# Side-chain choices in a minibinder against a bacterial MPN domain protein

The target is a bacterial MPN domain-containing protein, and the sequence shown may be just one domain of it. Its binding site is mostly helical and combines hydrophobic side chains with charged ones.

Target sequence: MNDKPSNYPKAKSLPEHQVLEQAAQIIANRHLRGDVFTSPSATKEFLSYKLSQHEREVFAVLLLDSQHRLIEYNELFFGTIDAATIYPREVVKLALARNAAAVIFAHNHPSGEAEPSQADRRITSRLSDALTLIDVRVLDHFIVGESCVSFAERGMI

Starting minibinder, 66 residues: QLEEIRKQIERIEKYISEKEEIYELAKQGLGGGYSEYEIEQIFIAIDAAKTVLDYFKELEEEAENQ

Backbone model:
Amino acid sequence: MNDKPSNYPKAKSLPEHQVLEQAAQIIANRHLRGDVFTSPSATKEFLSYKLSQHEREVFAVLLLDSQHRLIEYNELFFGTIDAATIYPREVVKLALARNAAAVIFAHNHPSGEAEPSQADRRITSRLSDALTLIDVRVLDHFIVGESCVSFAERGMI
Amino acid sequence: QLEEIRKQIERIEKYISEKEEIYELAKQGLGGGYSEYEIEQIFIAIDAAKTVLDYFKELEEEAENQ
């Protein structure tokens, strides 16, 4: 609530999507300093703001340094998440280019259903196998729907 | 640097070769009775490793052309 009573005309409010984007940017800036990625709950908050507004499936990667501080958040793939749309080569390339020591995966389900599918599990395994070859650890995979599910909390990693 | 890239290529090629041998035995029902799920996981690992190998070969080519 940044409005205040005054003799001046009330400023026009920003469109709702712009307000949400600004909030996500503020939260992203906090996470870029590496302060928050030490727990699943903090990571869920960040990812919910970044991914919940997409009307299509988006697959994102959090690139982390050896202390698990955030190097970069990248939205890599758009559209239905499966083996035909997720390319381990691009993830490997990005991880090497950023000198990442670890990664966290995330994607949203616009339907709102956050339960991991069999396809989600297979692509996570495929990406983990590729990244292991370059000594990059996959810490978790989050699915953002109406709720946010962690593979690690489910014992799937 | 080019020497390190080449070492990684060799390591990944050896890994792929070893996994392919296991995969062929598993498909034939040899080597101790692999489930269909285990066979699928071996295949996924080989596919992922070939993807990584292709990228390292690109890096090698780029380094050689500088």

At the start, helix 2 of the binder supplies most of the interface, with help from helix 1. These helices meet the target's nonpolar P88, L96, A130, L133 and I134, along with its charged R89, K93, R126 and D129.

All structures and binding effects described here are computed predictions, and none is an experimental measurement. Each trial makes its substitutions in the running best, which is initially the starting design.

## 1. D47F and A49M

In helix 2, binder D47 forms a salt bridge with target R126, while binder A49 only grazes target L133. The variant carrying D47F and A49M is predicted to associate less readily than the running best, and is set aside. Its placement on the target is uncertain. Losing the charge partner of R126 is a plausible cost, but the methionine may also contribute.

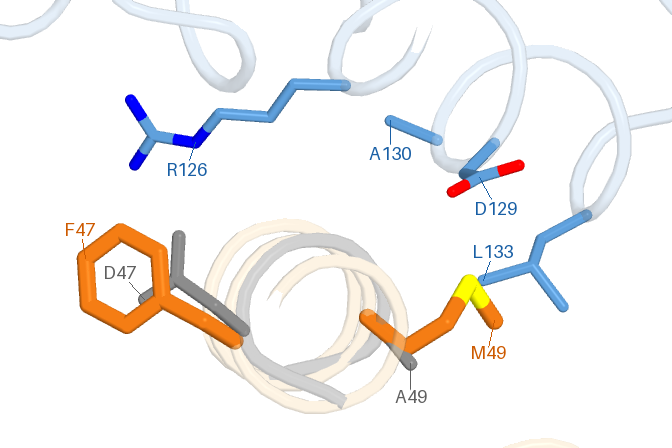
D47F and A49M overlaid on the earlier pose near target R126 and L133, with old side chains gray, new ones orange and target residues blue. Here and below, any dashes link polar atoms that lie close in one sampled model; the text goes by what most predictions agree on, which may be fewer bonds.

## 2. Y15Q and E58P

Binder Y15, in helix 1, rests against target L133, and binder E58, in helix 2, pairs with target R89. With Y15Q and E58P, predicted affinity sinks below that of the running best. No reliable bound structure emerges. Glutamine lacks the aromatic ring, while proline removes a charge and tends to disrupt helices, so either could be responsible.

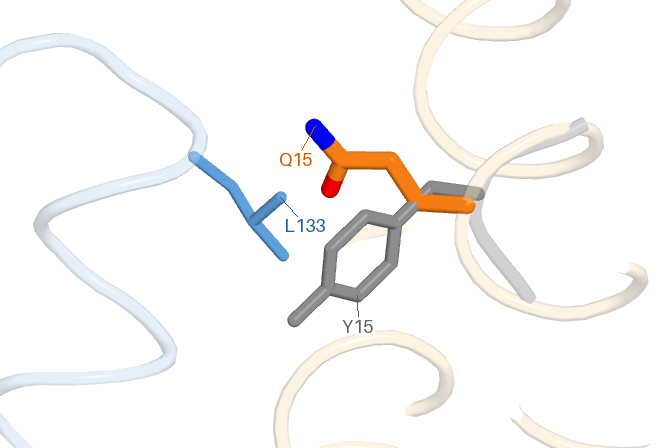
Y15Q overlaid on the earlier pose beside target L133.

## 3. E40S and Y55W

Binder E40 lightly brushes target R122, and binder Y55, further along helix 2, lies against target K93 and L96. Relative to the running best, E40S with Y55W lowers modelled affinity. The new contacts cannot be assigned with confidence. The larger ring may fit poorly, or serine may give up a useful attraction to R122.

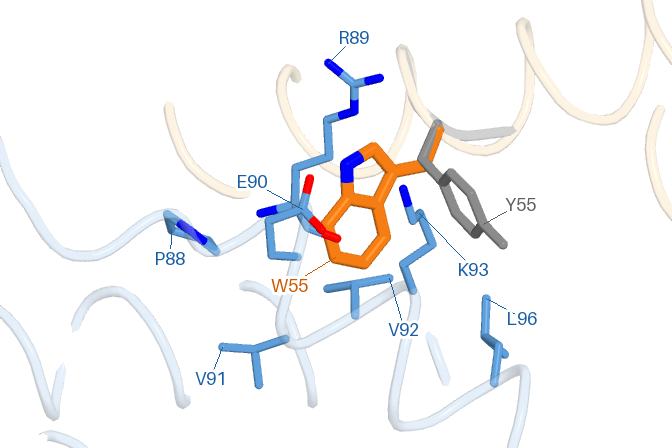
Y55W overlaid on the earlier pose near target R89, V92, K93 and L96.

## 4. Q8Y

Binder Q8, in helix 1, has no consistent contact with the target. The prediction places Q8Y above the running best, and the substitution is kept.

The tyrosine packs against target I134, probably extending the hydrophobic interface. Other binder residues adjust: R11 trades its hydrogen bond to the target L133 backbone for a salt bridge with target D135, I12 reaches target L133, and V52 reaches target V92. Binder A48 and T51 lose their packing against target D129 and P88, respectively.

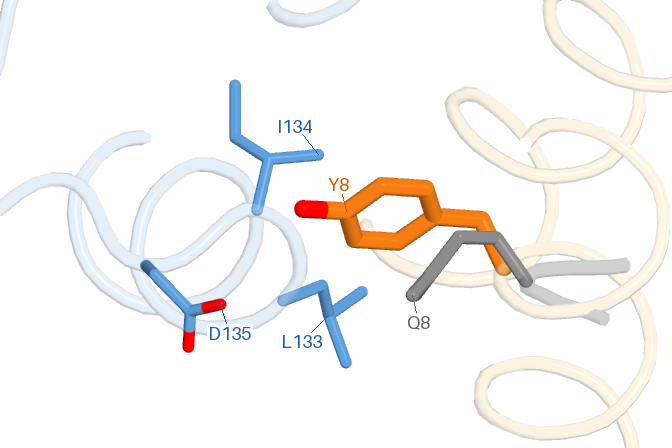
Q8Y beside target L133, I134 and D135.

## 5. T51D

Binder T51, in helix 2, now makes only glancing contact with target R89. The T51D variant's computed affinity increases, making it the running best.

The aspartate sits against target P88 and R89, forming a salt bridge with the arginine and a hydrogen bond to its backbone. Binder Y55 also gains contact with target V92. A short side chain with a polar tip appears to suit this spot, although this trial cannot separate charge from shape.

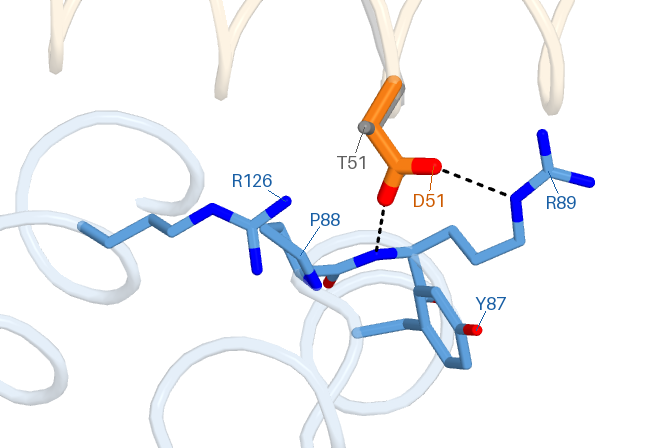
T51D among target Y87, P88, R89 and R126.

## 6. Y15G and F56W

Binder Y15 covers target L133, and binder F56, in helix 2, contacts target L96 and I134. The variant with Y15G and F56W is predicted to associate far less readily than the running best, and has no dependable bound pose. Glycine removes a packing surface and can weaken a helix, while tryptophan may crowd the hydrophobic patch. Their separate effects are unknown.

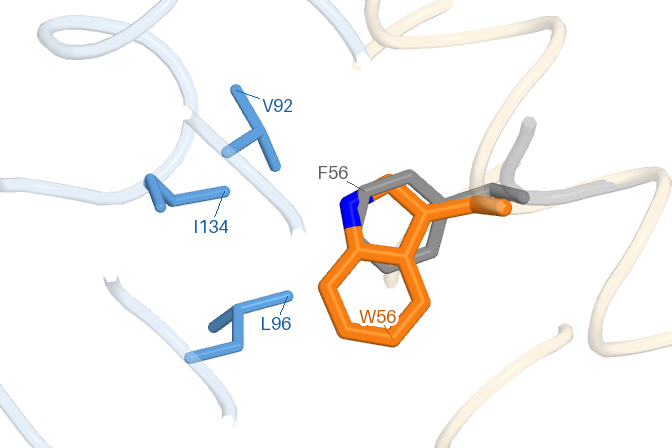
F56W overlaid on the earlier pose near target V92, L96 and I134.

## 7. A48L

Binder A48 presents its methyl group to target R126 from the middle of helix 2. With A48L, expected affinity falls below that of the running best, so alanine stays.

Leucine reaches target P88, R126 and A130, and binder Y8 and Y55 gain contacts with target D135 and L96, respectively. However, binder D47 loses its salt bridge to target R126, binder D51 its hydrogen bond to the target R89 backbone, and binder V52 its contact with target A130. The added bulk probably displaces neighbours whose interactions matter more.

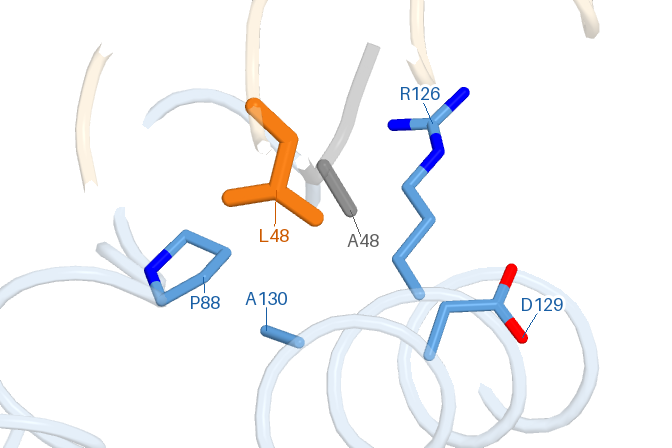
A48L among target P88, R126, D129 and A130.

## 8. Y8M and A45H

Binder Y8 leans on target I134, while binder A45, in helix 2, just reaches target D129. Against the running best, Y8M with A45H lowers predicted affinity sharply.

Methionine still meets I134, and histidine packs against D129 and hydrogen bonds to both it and target S125. These contacts do not explain the loss. Stripping water from the polar groups may cost more than the new bonds repay, or the tyrosine ring may be missed.

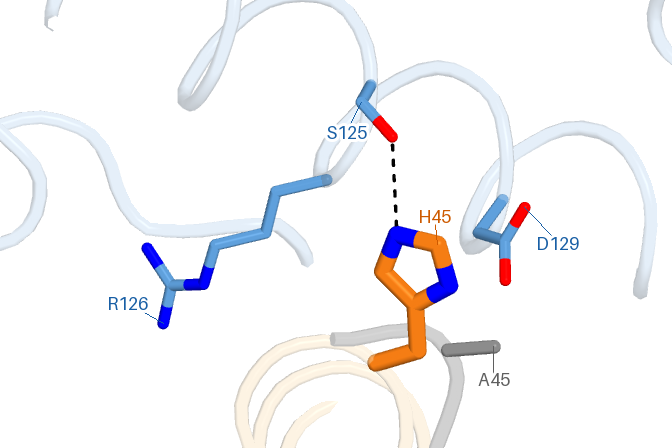
A45H beside target S125, R126 and D129.

## 9. Y37F and Q41L

Near the start of helix 2, binder Y37 has no stable target contact, and binder Q41 hydrogen bonds to target S125. Modelling places Y37F with Q41L far above the running best, and both are carried forward.

Phenylalanine lies against target Q118, R121 and R122, while leucine gives up the hydrogen bond and skims target S125 and D129. Arginine and glutamine have nonpolar stems that can support a ring, which may explain the gain. Neither substitution is tested alone.

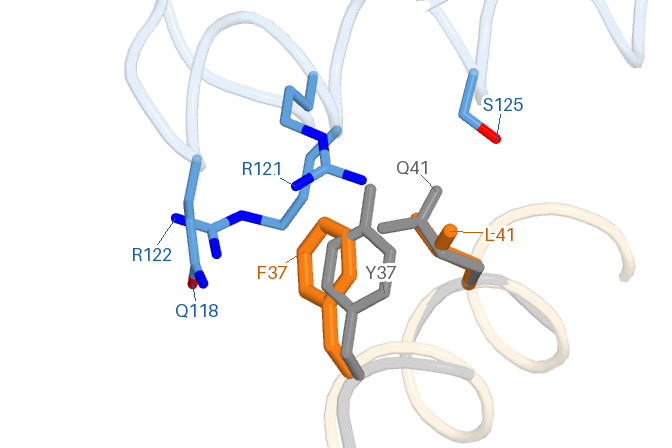
Y37F and Q41L near target Q118, R121, R122 and S125, with the old binder overlaid on the new pose.

## 10. I12T and F56L

Binder I12, in helix 1, contacts target L133, and binder F56 contacts target I134. With I12T and F56L, predicted affinity is roughly maintained, and the running best is unchanged. Both smaller side chains touch their partners only lightly. Binder R11 now packs against L133, which may offset some of the lost contact.

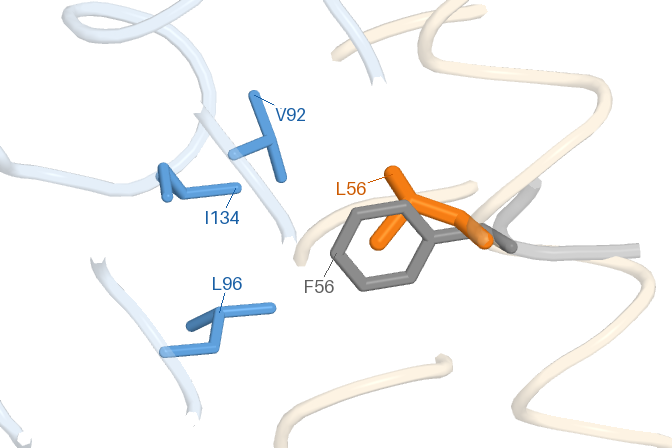
F56L beside target V92, L96 and I134.

## 11. E4R

Binder E4, early in helix 1, makes no lasting contact with the target. The E4R variant is expected to associate about as readily as the running best, and is not adopted. Arginine finds no steady partner either, which probably explains why reversing the charge matters so little.

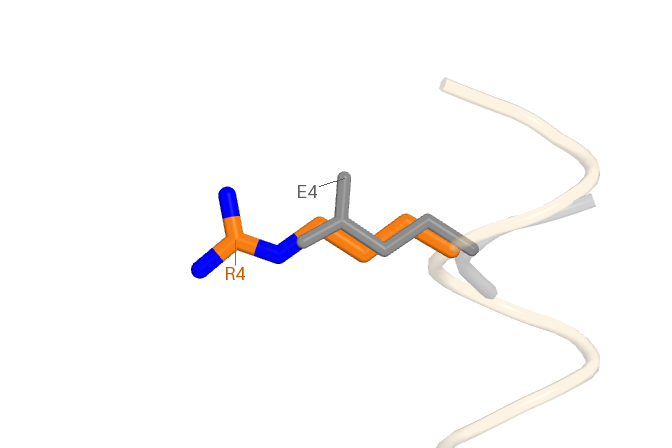
E4R, with no target residue near enough to draw.

## 12. F37M and E40T

Binder F37 lies against target Q118, R121 and R122, and binder E40 now both packs against R122 and forms a salt bridge with it. With F37M and E40T, modelled affinity drops below that of the running best. Neither replacement keeps a steady hold on the target. This suggests that the ring, the acid or both help secure this end of helix 2.

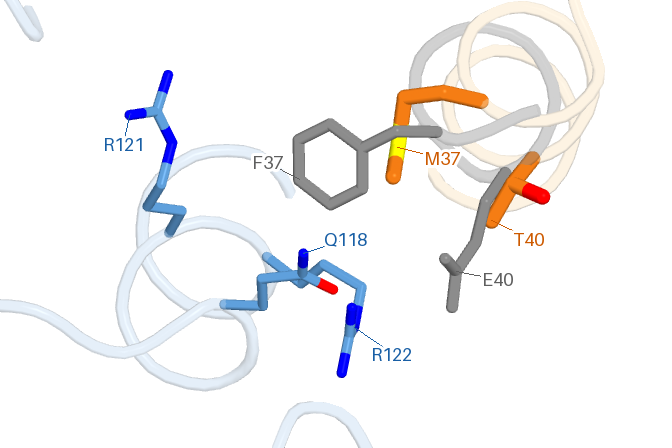
F37M and E40T near target Q118, R121 and R122.

## 13. I12T and A45G

Binder I12 rests on target L133, and binder A45 now packs against target D129. With the running best as the baseline, I12T with A45G raises predicted affinity, and both are kept.

Threonine maintains the L133 contact, while glycine hardly meets D129. Binder Y15 gains a hydrogen bond to D129, binder R11 settles against L133, and binder F56 reaches target V92. Smaller side chains may let these neighbours approach more closely. I12T gives no gain alongside F56L in trial 10, but that comparison does not isolate A45G.

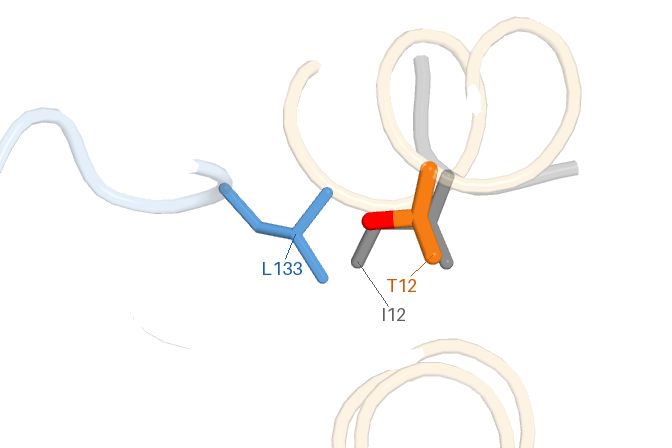
I12T beside target L133.

## 14. D51W

Binder D51 nestles against target P88 and R89, holding the latter through a salt bridge and backbone hydrogen bonding. The prediction places D51W below the running best. Tryptophan gives up those interactions and lies against target Y87 instead. Its ring is probably too large for the space that aspartate occupies.

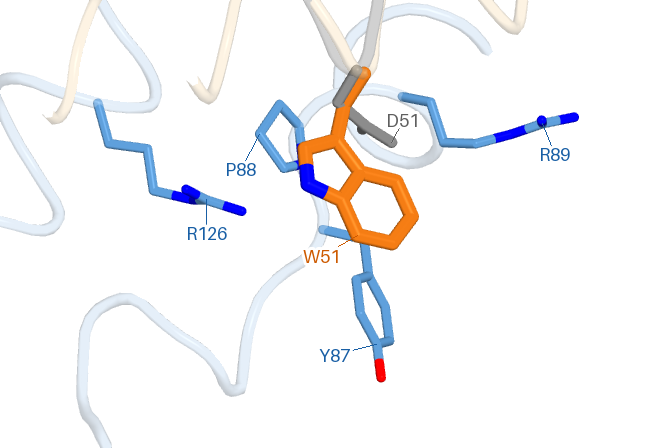
D51W among target Y87, P88, R89 and R126.

## 15. E10R and A63L

Neither binder E10, in helix 1, nor binder A63, late in helix 2, engages the target consistently. With E10R and A63L, computed affinity is about the same, and the pair is not retained. Both new residues also stay out of the interface, the likely reason for the indifference. Binder Y55 loses contact with target V92 at no evident cost.

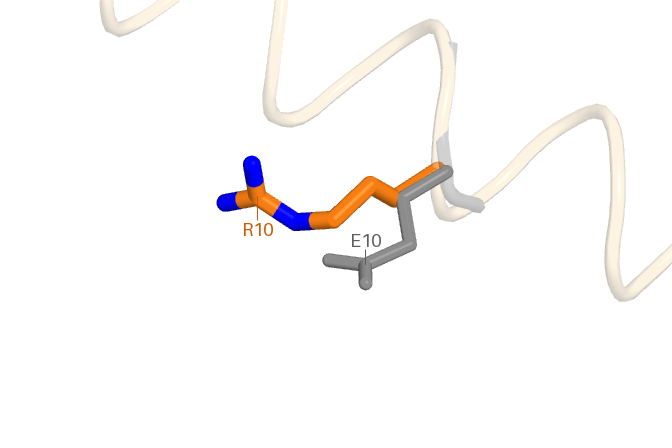
E10R, with no target residue within drawing distance.

## 16. D51N

Binder D51 offers packing to target P88 and R89, plus hydrogen bonding and a negative charge to R89. The D51N variant is predicted to associate about as readily as the running best, which keeps its aspartate.

Asparagine loses the salt bridge but preserves the packing and the hydrogen bond to the R89 backbone. Shape and hydrogen bonding therefore seem more important here than charge.

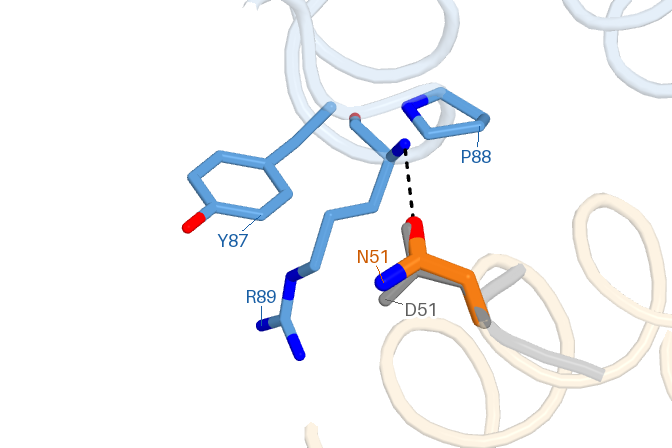
D51N beside target Y87, P88 and R89.

## 17. K50Y

Binder K50, in helix 2, has no regular partner on the target. With K50Y, expected affinity stays about level with that of the running best, and lysine remains. Tyrosine makes no steady contact either. Successive helix residues point in different directions, so this side chain probably faces away from the surface that binder D51 meets.

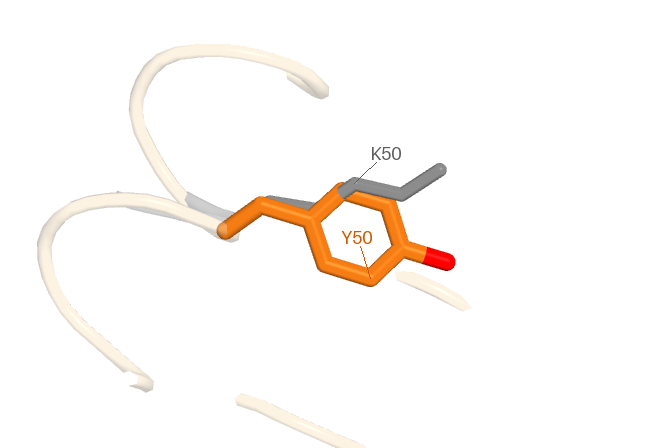
K50Y, with no target residue close enough to show.

## 18. D51V and E58Q

Binder D51 and E58 both form salt bridges with target R89, and D51 also hydrogen bonds to its backbone and packs against it and target P88. Compared with the running best, D51V with E58Q lowers predicted affinity.

Both replacements merely brush R89, and binder V52 loses contact with target P88 and V92. Valine is branched like the original threonine, and its side chain cannot hydrogen bond. That may explain the decline, though removing both acids could also matter.

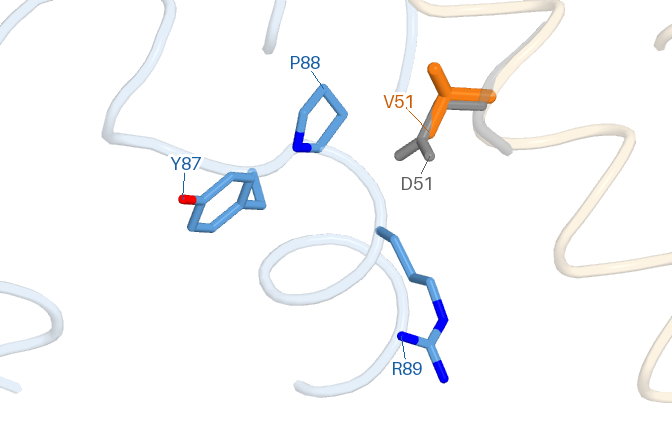
D51V beside target Y87, P88 and R89.

## The overall best design

The best design comes from trial 13 and carries Q8Y, I12T, Y37F, Q41L, A45G and T51D. It is predicted to bind far better than the starting design, and its interface is modelled with confidence.

Final sequence: QLEEIRKYIERTEKYISEKEEIYELAKQGLGGGYSEFEIELIFIGIDAAKDVLDYFKELEEEAENQ

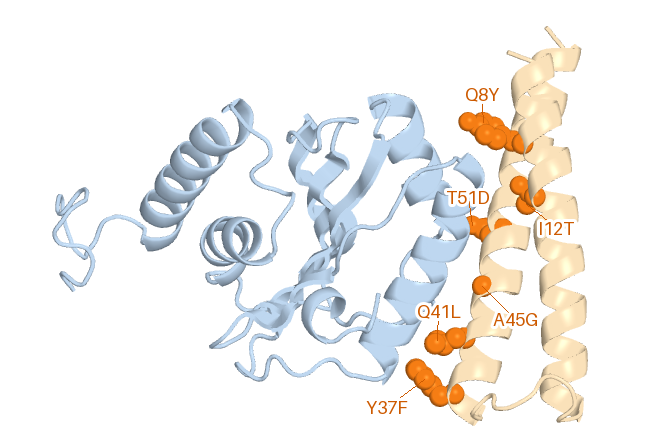
The whole final complex, with the target pale blue, the binder pale orange and side chains that differ from the start as orange spheres.

## What this target wants from a binder

The predictions favor nonpolar coverage of target V92, L133 and I134, supplied by binder Y8, T12, Y15, V52, Y55 and F56. Near the start of helix 2, they favor binder F37 and L41 together, against the region around target R122.

Polar partners complete the modelled interface. Binder E40, D47 and E58 pair with target R122, R126 and R89, respectively, while binder R11 pairs with target D135 and binder Y15 hydrogen bonds to target D129. At binder position 51, the preference is for aspartate or asparagine, compact side chains that can hydrogen bond to the target R89 backbone.

The predictions also favor small residues at binder positions 45 and 48, although position 45 is only ever changed in pairs. They disfavor leucine at 48, tryptophan at 51, and the paired substitutions that remove Y15 or the acids facing the target's arginines. The substitutions tried outside the interface, at binder positions 4, 10, 50 and 63, offer no predicted gain.